# Antibody variants against a DUF2171 domain-containing protein

The antibody Fv covered a surface of β-strands and adjoining loops on the DUF2171 domain-containing protein of Archangium violaceum. This surface offered exposed strand backbone and a mix of nonpolar, acidic and basic side chains. All structures were modelled, and each verdict reflects a computed assessment of the interface, not a measured affinity.

Target sequence: MIDPGDIHEGMTVKDRYGRKLGTVSNVGDTHFELGQGSPARRDYMVHFHRVERVQGREVVLTSAPTTVPPED

Starting design: VH: EVQLVESGAEVKKPGASVKVSCKASGYNFLYSYMHWVRQAPGQRLEWMGWINIFFDKTKYSQKFQDRVTITRDTSASTAYMELSSLRSEDTAIYYCARNGINVLFDDEDEPPDALDYWGQGTLVTVSS VL: QSALTQPASVSGSPGQSITISCTGTSSDIGGNDYVSWFQQHPGKAPKLMLYDVSKRPSGVSSRFSGSKSGNTASLTISGLQAEDEADYYCSSELSGYIEVFGGGTKLTVL

Structure prediction before any mutation:
Amino acid sequence: MIDPGDIHEGMTVKDRYGRKLGTVSNVGDTHFELGQGSPARRDYMVHFHRVERVQGREVVLTSAPTTVPPED
Amino acid sequence: EVQLVESGAEVKKPGASVKVSCKASGYNFLYSYMHWVRQAPGQRLEWMGWINIFFDKTKYSQKFQDRVTITRDTSASTAYMELSSLRSEDTAIYYCARNGINVLFDDEDEPPDALDYWGQGTLVTVSS
Amino acid sequence: QSALTQPASVSGSPGQSITISCTGTSSDIGGNDYVSWFQQHPGKAPKLMLYDVSKRPSGVSSRFSGSKSGNTASLTISGLQAEDEADYYCSSELSGYIEVFGGGTKLTVL
């Protein structure tokens, strides 16, 4: 179980394969907001239970979402 | 069925304030933005601001930022817009409109990332 | 401050196709794909017809289509019907999550 306090705005969010999905744009008590695009417009809510680990300035998710294409 | 039901028409004097409510049903209120957009008679749509319901964060149009306050009550699934220091040019229909937010890895619907449902509008008349 | 520019009016006959333009800048229309179109009949709230430039929400006829080139987005209505007579507004996002609307276009079906 990750500590919600380890997740901060501006962190990179990656899927379990290491592909960038976007950045953390808001952090709440149970969810954070994943922002995608430039400017970061497309927003997704992500429950903290979906976080595998926090690694430096990166948030790594437990899986690869089918509804959010990687940013490249 | 998504519905946004706004409070009734208001008649106000210059210098007063008005608070319009927008009660949401048929979706998870927490996973959304609520926008407020007004339309003076015969005029264009004019964006006033939004509230991110989950995070309780707001963004206001520069034109209105000194006079508008957008709030919400999550237990009542209701958003509010309050406009102070009313002038005659504030006479308009005030709409609420939602922008749904997708929850990643949720099996529920993926709403359009757009203003897809609107309230019926609240006429606010400011006259001396 | 910045408004998207639309023609004030457009007309067409039943069965024809018409196009309504929406011109902005590289900071809105030209800078992202967050372009929506709304239909508004007299005395009614706006209705979302297109989003993300060209996507139709459920229940919107395939007669409505959208495109973007440079700083100009376009709404095309094919097979015009009397019920299409309404005001049409475009919208886009300006950086910082600010919404901007066009001035609106009155569509008359003759």

Residues are numbered sequentially along each chain. Each variant was made from, and compared with, the best design so far, called the template.

## The target loop around R41

The first variant carried heavy-chain D113N, replacing a CDR-H3 aspartate that formed a salt bridge with target R41. It scored level with the template and was not kept. The asparagine hydrogen-bonded to the R41 backbone, which may have offset the lost charge pair.

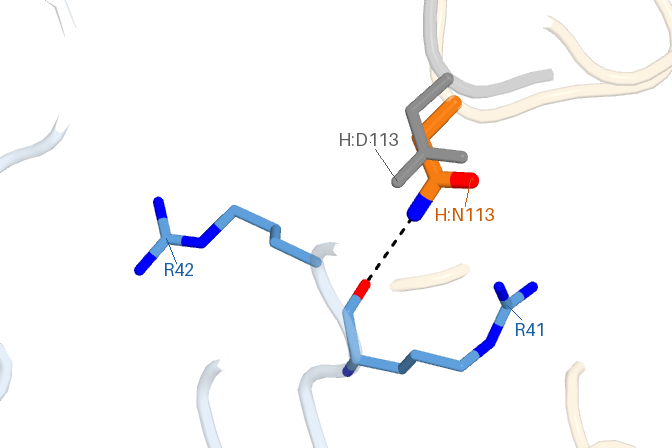
Heavy-chain D113N is shown near target R41 and R42, with the old side chain gray, the new one orange and target residues blue. Dashes in these pictures mark polar contacts in a single prediction; the text follows the consensus of the predictions, so the two can differ.

Light-chain G31A added a methyl group where CDR-L1 grazed target S38. Predicted binding was essentially unchanged, and the template stayed. The alanine backbone hydrogen-bonded to S38 while light-chain E99 lost its salt bridge to target R41, possibly an even trade.

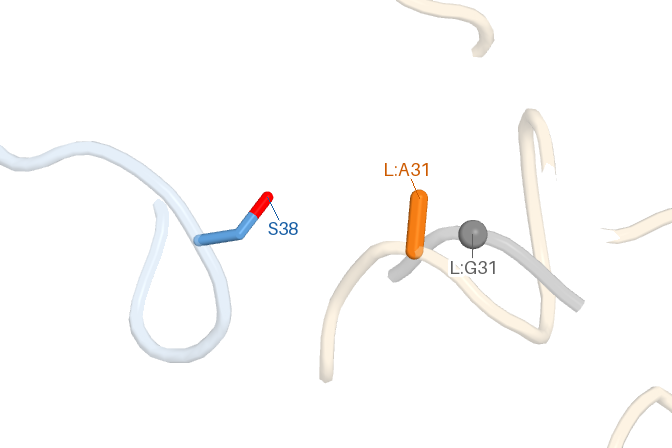
Light-chain G31A is shown beside target S38.

## The strand surface around target E33

Heavy-chain Y33H+N52Y+L104V altered two hydrogen-bond partners of target E33, of which Y33 also reached target D43, and a leucine lying against target Y44, V46, P65 and V68. The variant scored about the same and was set aside. The histidine made no lasting contact, the new tyrosine rested on target E33 and M45, and valine preserved the leucine's contacts. New interactions, including a salt bridge from heavy-chain D113 to target R42, may have balanced the losses.

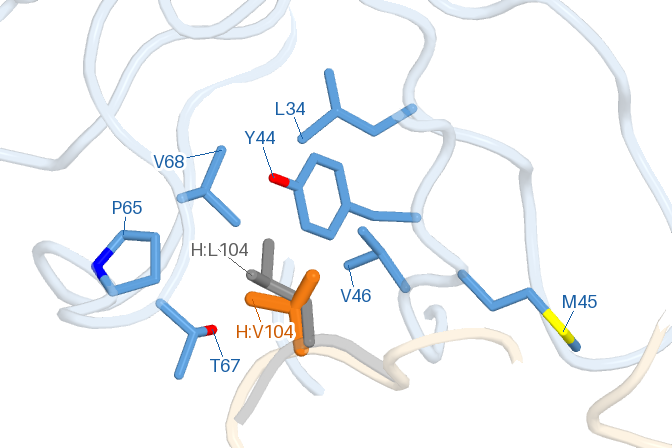
Heavy-chain L104V is shown among target Y44, M45, V46, P65 and V68.

Heavy-chain N52T changed only the asparagine bonded to target E33. It was neither a better nor a poorer predicted binder, leaving the template in place. Threonine had no stable target partner, suggesting that this hydrogen bond was dispensable.

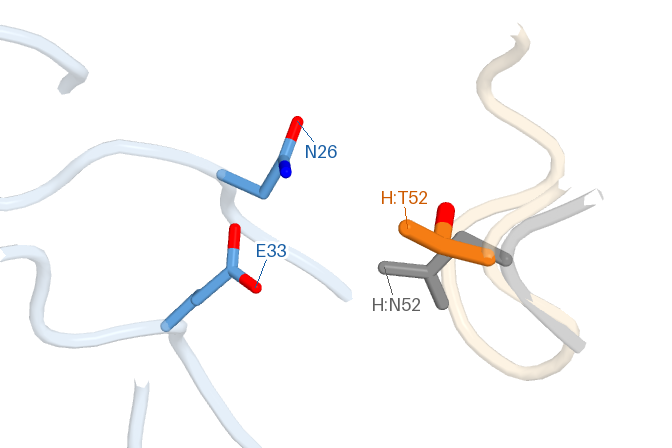
Heavy-chain N52T is shown with target N26 and E33.

Heavy-chain N52D+F55I+E110M came with light-chain D52N. The old heavy-chain residues touched, respectively, target E33, a broad patch (N26, V27, G28, F32, E33, M45) and T67, while the light-chain aspartate paired with target R42. This variant scored far below the template. It could not be placed reliably on the target, so its contacts were unknown. Losing the aromatic ring and putting an acid near target E33 were both plausible causes.

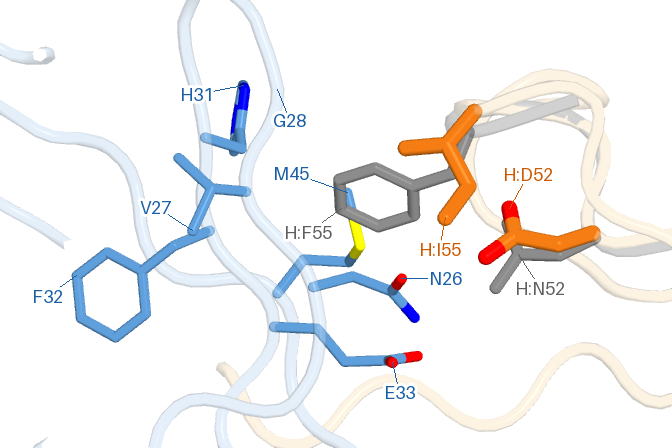
Heavy-chain F55I+N52D is overlaid on the template's pose near target N26, F32, E33 and M45.

## CDR-H3 along target R42 to V46

In heavy-chain I53V+N102P with light-chain S95G, the asparagine had lain against target Y44 and shared a backbone hydrogen bond with M45. The isoleucine had no steady partner, and the serine only brushed target P39. The variant was predicted to bind more tightly and became the template.

Proline retained the asparagine's contacts and also reached target R42. Heavy-chain G100 and E110 gained bonds to R42, and E110 another to target Y44, while light-chain D52 and E93 lost their salt bridges. Proline restricts the backbone and may have steadied CDR-H3, although its effect was not isolated.

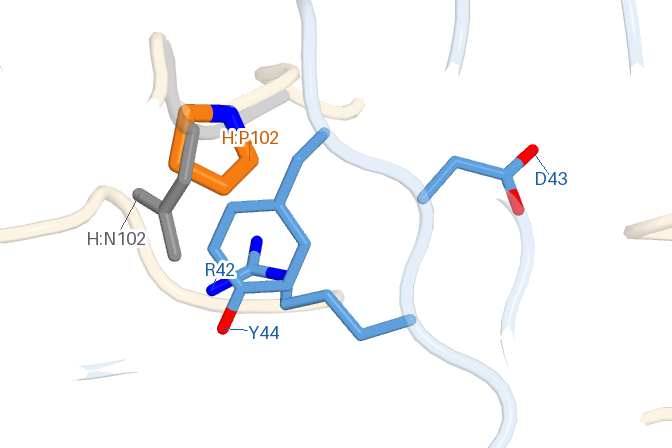
Heavy-chain N102P is shown against target R42, D43 and Y44.

Heavy-chain L104M+F105K+D113W replaced the leucine beside target V46, a phenylalanine spanning target R50, L61 and S63 to P65, and an aspartate now resting on target R42. The result was a poorer predicted binder. Methionine and tryptophan both found packing partners, but lysine only skimmed the surface, and two hydrogen bonds from the binder's backbone to R42 disappeared. These losses, or the positive charge near target R50, may have been responsible.

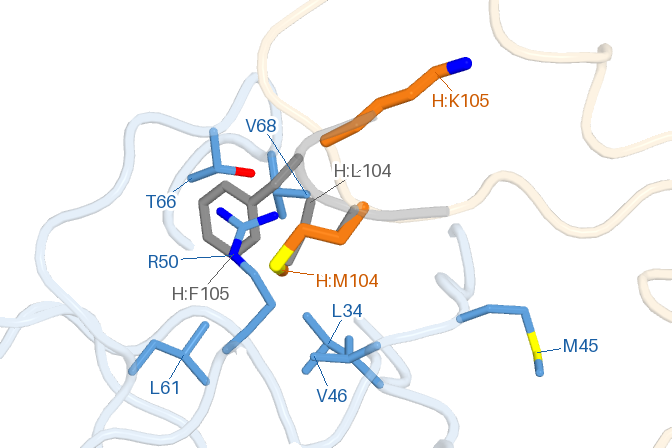
Heavy-chain L104M+F105K is shown with target V46, R50, L61, T66 and V68.

## Aromatic contacts around target H31 and M45

Heavy-chain Y31F removed the hydroxyl from a CDR-H1 ring lying on target H31 and M45. It scored above the template and was carried forward. Phenylalanine kept both partners, and heavy-chain V103 eased away from M45, so the contacts did not explain the gain. A ring without a polar group may have been easier to bury.

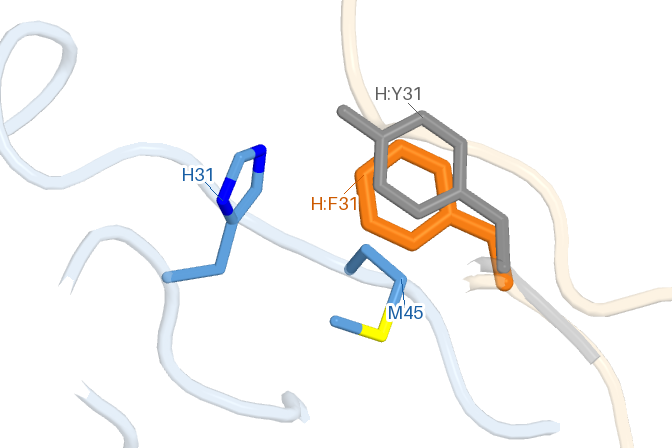
Heavy-chain Y31F is shown beside target H31 and M45.

Heavy-chain F54W+F55M changed adjacent CDR-H2 rings, the first on target G28, H31 and M45, the second on the broad patch around target F32. Predicted binding was much weaker. Tryptophan kept its predecessor's contacts and added target E33, but methionine held only N26, and several CDR-H3 contacts with target R42 vanished. Uncovering the patch probably contributed.

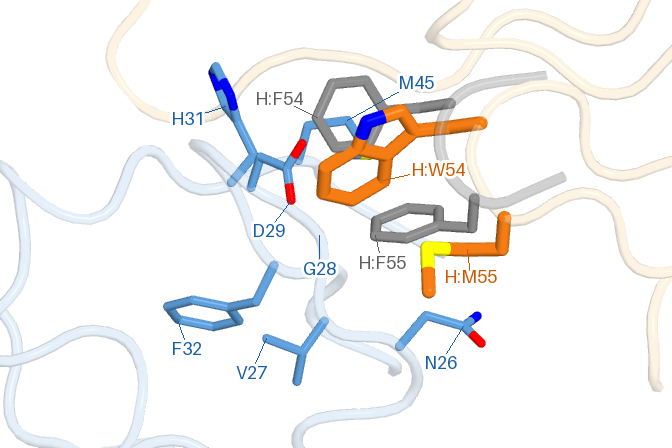
Heavy-chain F54W+F55M is shown with target N26, G28, H31, F32 and M45.

## The CDR-H3 flanks and target R42

Heavy-chain G100E+D113N involved two neighbors of target R42: glycine bonded to it through the backbone, and aspartate leaned against it. This better predicted binder became the template. Both contacts persisted and none appeared, leaving the improvement structurally unexplained. D113N alone had been neutral on an earlier template, but G100E was never tested separately.

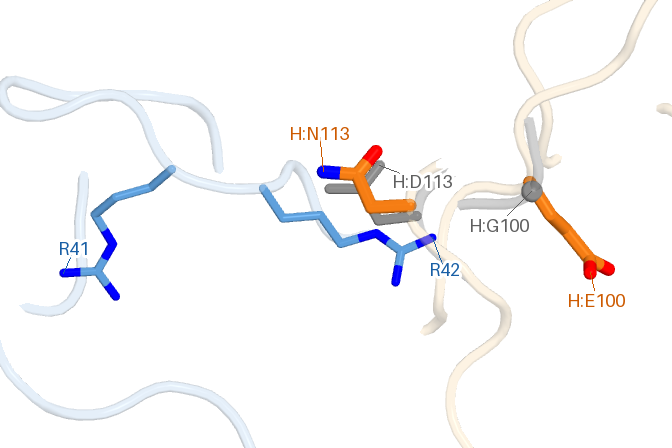
Heavy-chain G100E+D113N is shown near target R41 and R42.

Heavy-chain V103T+N113G replaced a valine in marginal contact with target M45 and the asparagine resting on target R42. The variant scored below the template. Both new residues made only glancing contacts, and heavy-chain E100 and P112 lost their backbone bonds to R42. A flexible glycine might have loosened the loop, though threonine could also have contributed.

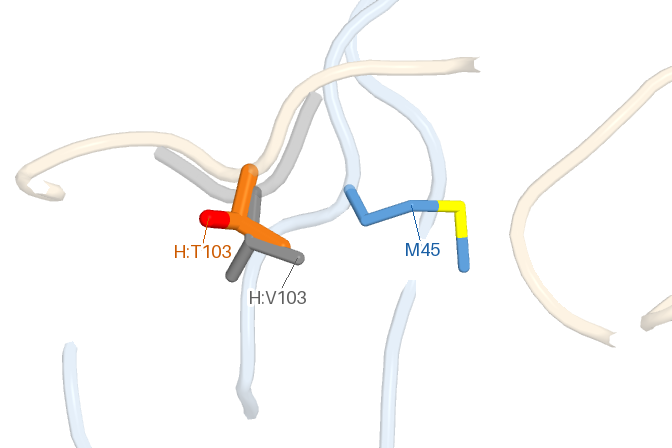
Heavy-chain V103T is shown beside target M45.

Heavy-chain N52F+I101L+P102D+F105P changed the partner of target E33, two residues along target Y44 and M45, and the ring spanning target R50 to P65. It was a far poorer predicted binder. The backbone bond to M45 survived, but the new proline scarcely reached the target, the aspartate lacked the old proline's packing on R42, and heavy-chain E110 let go of Y44. Cumulative disruption of CDR-H3 was a likely cause.

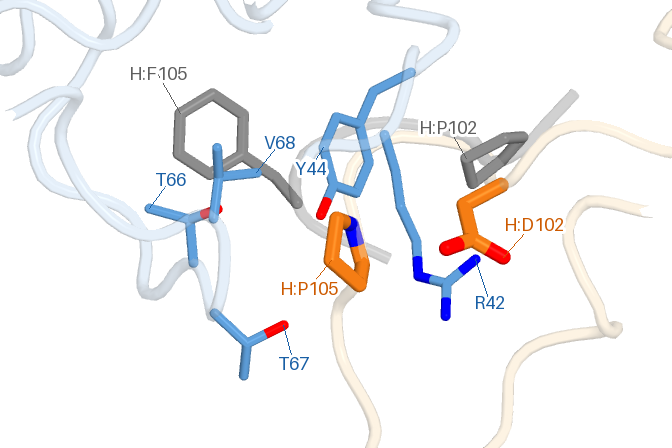
Heavy-chain F105P+P102D is shown near target R42, Y44 and T66, with the template overlaid on the variant's pose.

## The patches around target V46 and E33

Heavy-chain L104Q put an amide in place of the leucine touching target Y44, V46, P65 and V68. The variant was predicted to bind more weakly. Glutamine kept the backbone bond to target M45 but lost Y44 and P65, while heavy-chain F105 withdrew from target L61, S63 and A64. Packing was apparently surrendered with no new polar bond in return.

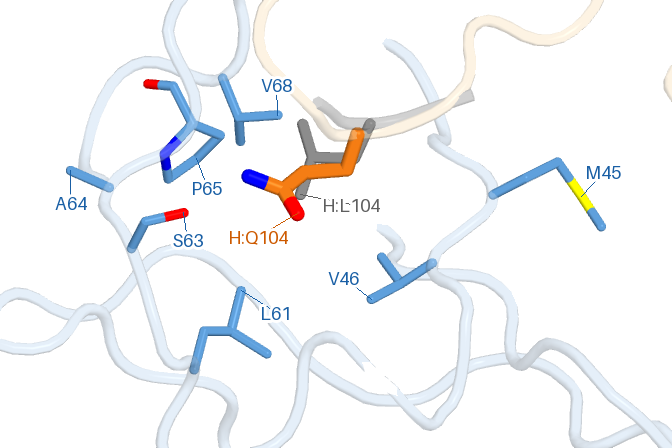
Heavy-chain L104Q is shown among target M45, V46, L61, P65 and V68.

Heavy-chain F55Y added a hydroxyl to the ring covering target N26 to G28, F32, E33 and M45. It scored below the template. Tyrosine merely grazed N26 and E33, and heavy-chain N52 lost its bond to E33, suggesting that the patch could not accommodate the extra polar group.

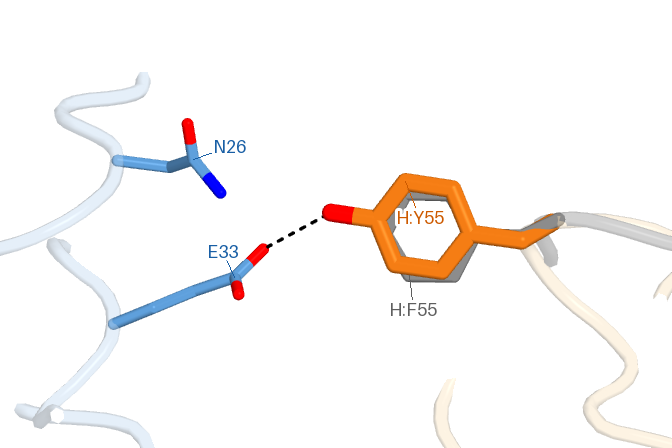
Heavy-chain F55Y is shown near target N26 and E33, with the template overlaid on the variant's pose.

In heavy-chain F54P+L104Y+E110Y+P111D, the old phenylalanine had touched target H31 and M45, the leucine the V46 patch, the glutamate R42, Y44 and T67, and the proline's backbone R42. The variant was predicted to bind far more weakly. The antibody shifted, its P54 retained only M45, and its Y110 lacked the glutamate's polar bonds, although Y104 still packed beside V46. The damage was probably spread over several sites.

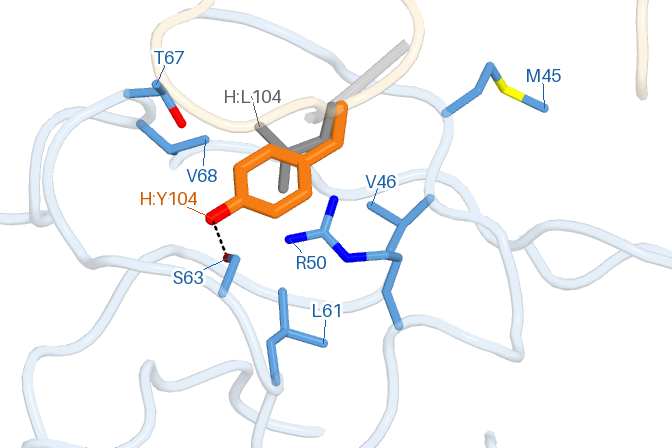
Heavy-chain L104Y is shown with target M45, V46, R50 and L61.

Heavy-chain Y33R+N99K+L104D+F105G replaced the tyrosine bonded to target E33 and D43, an asparagine brushing target R42, and the nonpolar pair covering target V46, R50, L61 and P65. It scored above the template and replaced it.

Arginine formed salt bridges with both E33 and D43, while lysine had no steady partner. Aspartate kept the backbone bond to target M45, paired with R50, and hydrogen-bonded to T66 and the T67 backbone. The glycine backbone also bonded to T67. Complementary charges and new hydrogen bonds plausibly outweighed the lost packing and several lost bonds to R42, but no single change could be credited.

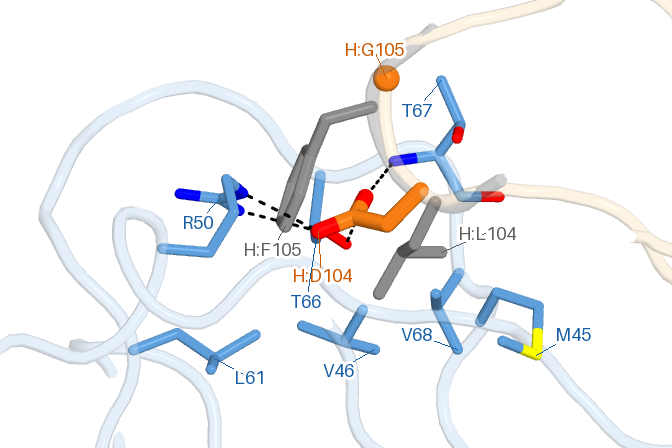
Heavy-chain L104D+F105G is shown with target M45, R50, T66, T67 and V68.

## The whole interface

The best design combined heavy-chain Y31F+Y33R+I53V+N99K+G100E+N102P+L104D+F105G+D113N with light-chain S95G. It scored far above the start, and its interface was modelled with confidence.

Final design: VH: EVQLVESGAEVKKPGASVKVSCKASGYNFLFSRMHWVRQAPGQRLEWMGWINVFFDKTKYSQKFQDRVTITRDTSASTAYMELSSLRSEDTAIYYCARKEIPVDGDDEDEPPNALDYWGQGTLVTVSS VL: QSALTQPASVSGSPGQSITISCTGTSSDIGGNDYVSWFQQHPGKAPKLMLYDVSKRPSGVSSRFSGSKSGNTASLTISGLQAEDEADYYCSSELGGYIEVFGGGTKLTVL

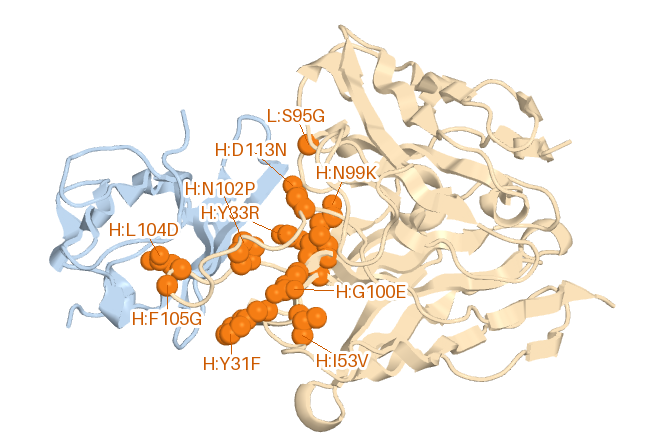
The final complex is shown with the target pale blue, the antibody pale orange and side chains that differ from the start as orange spheres.

The predictions favored a CDR-H3 whose positions 102 and 104 shared backbone hydrogen bonds with target M45, alongside phenylalanines at heavy-chain 31, 54 and 55. Single changes supported phenylalanine over tyrosine at 31 and 55. Evidence from combined changes favored heavy-chain P102 and matched charges: heavy-chain R33 with target E33 and D43, heavy-chain D104 with target R50, and heavy-chain E110 with target R42. Light-chain Y34 and Y97 packed around target R41 and R42 but were never varied.

Heavy-chain 104 appeared to need either aliphatic packing or an acid making polar bonds, the latter seen with glycine at 105. The predictions disfavored glutamine at 104, every variant that replaced heavy-chain F55, and combinations that gave up CDR-H3 bonds to target R42 without enough new interactions in exchange.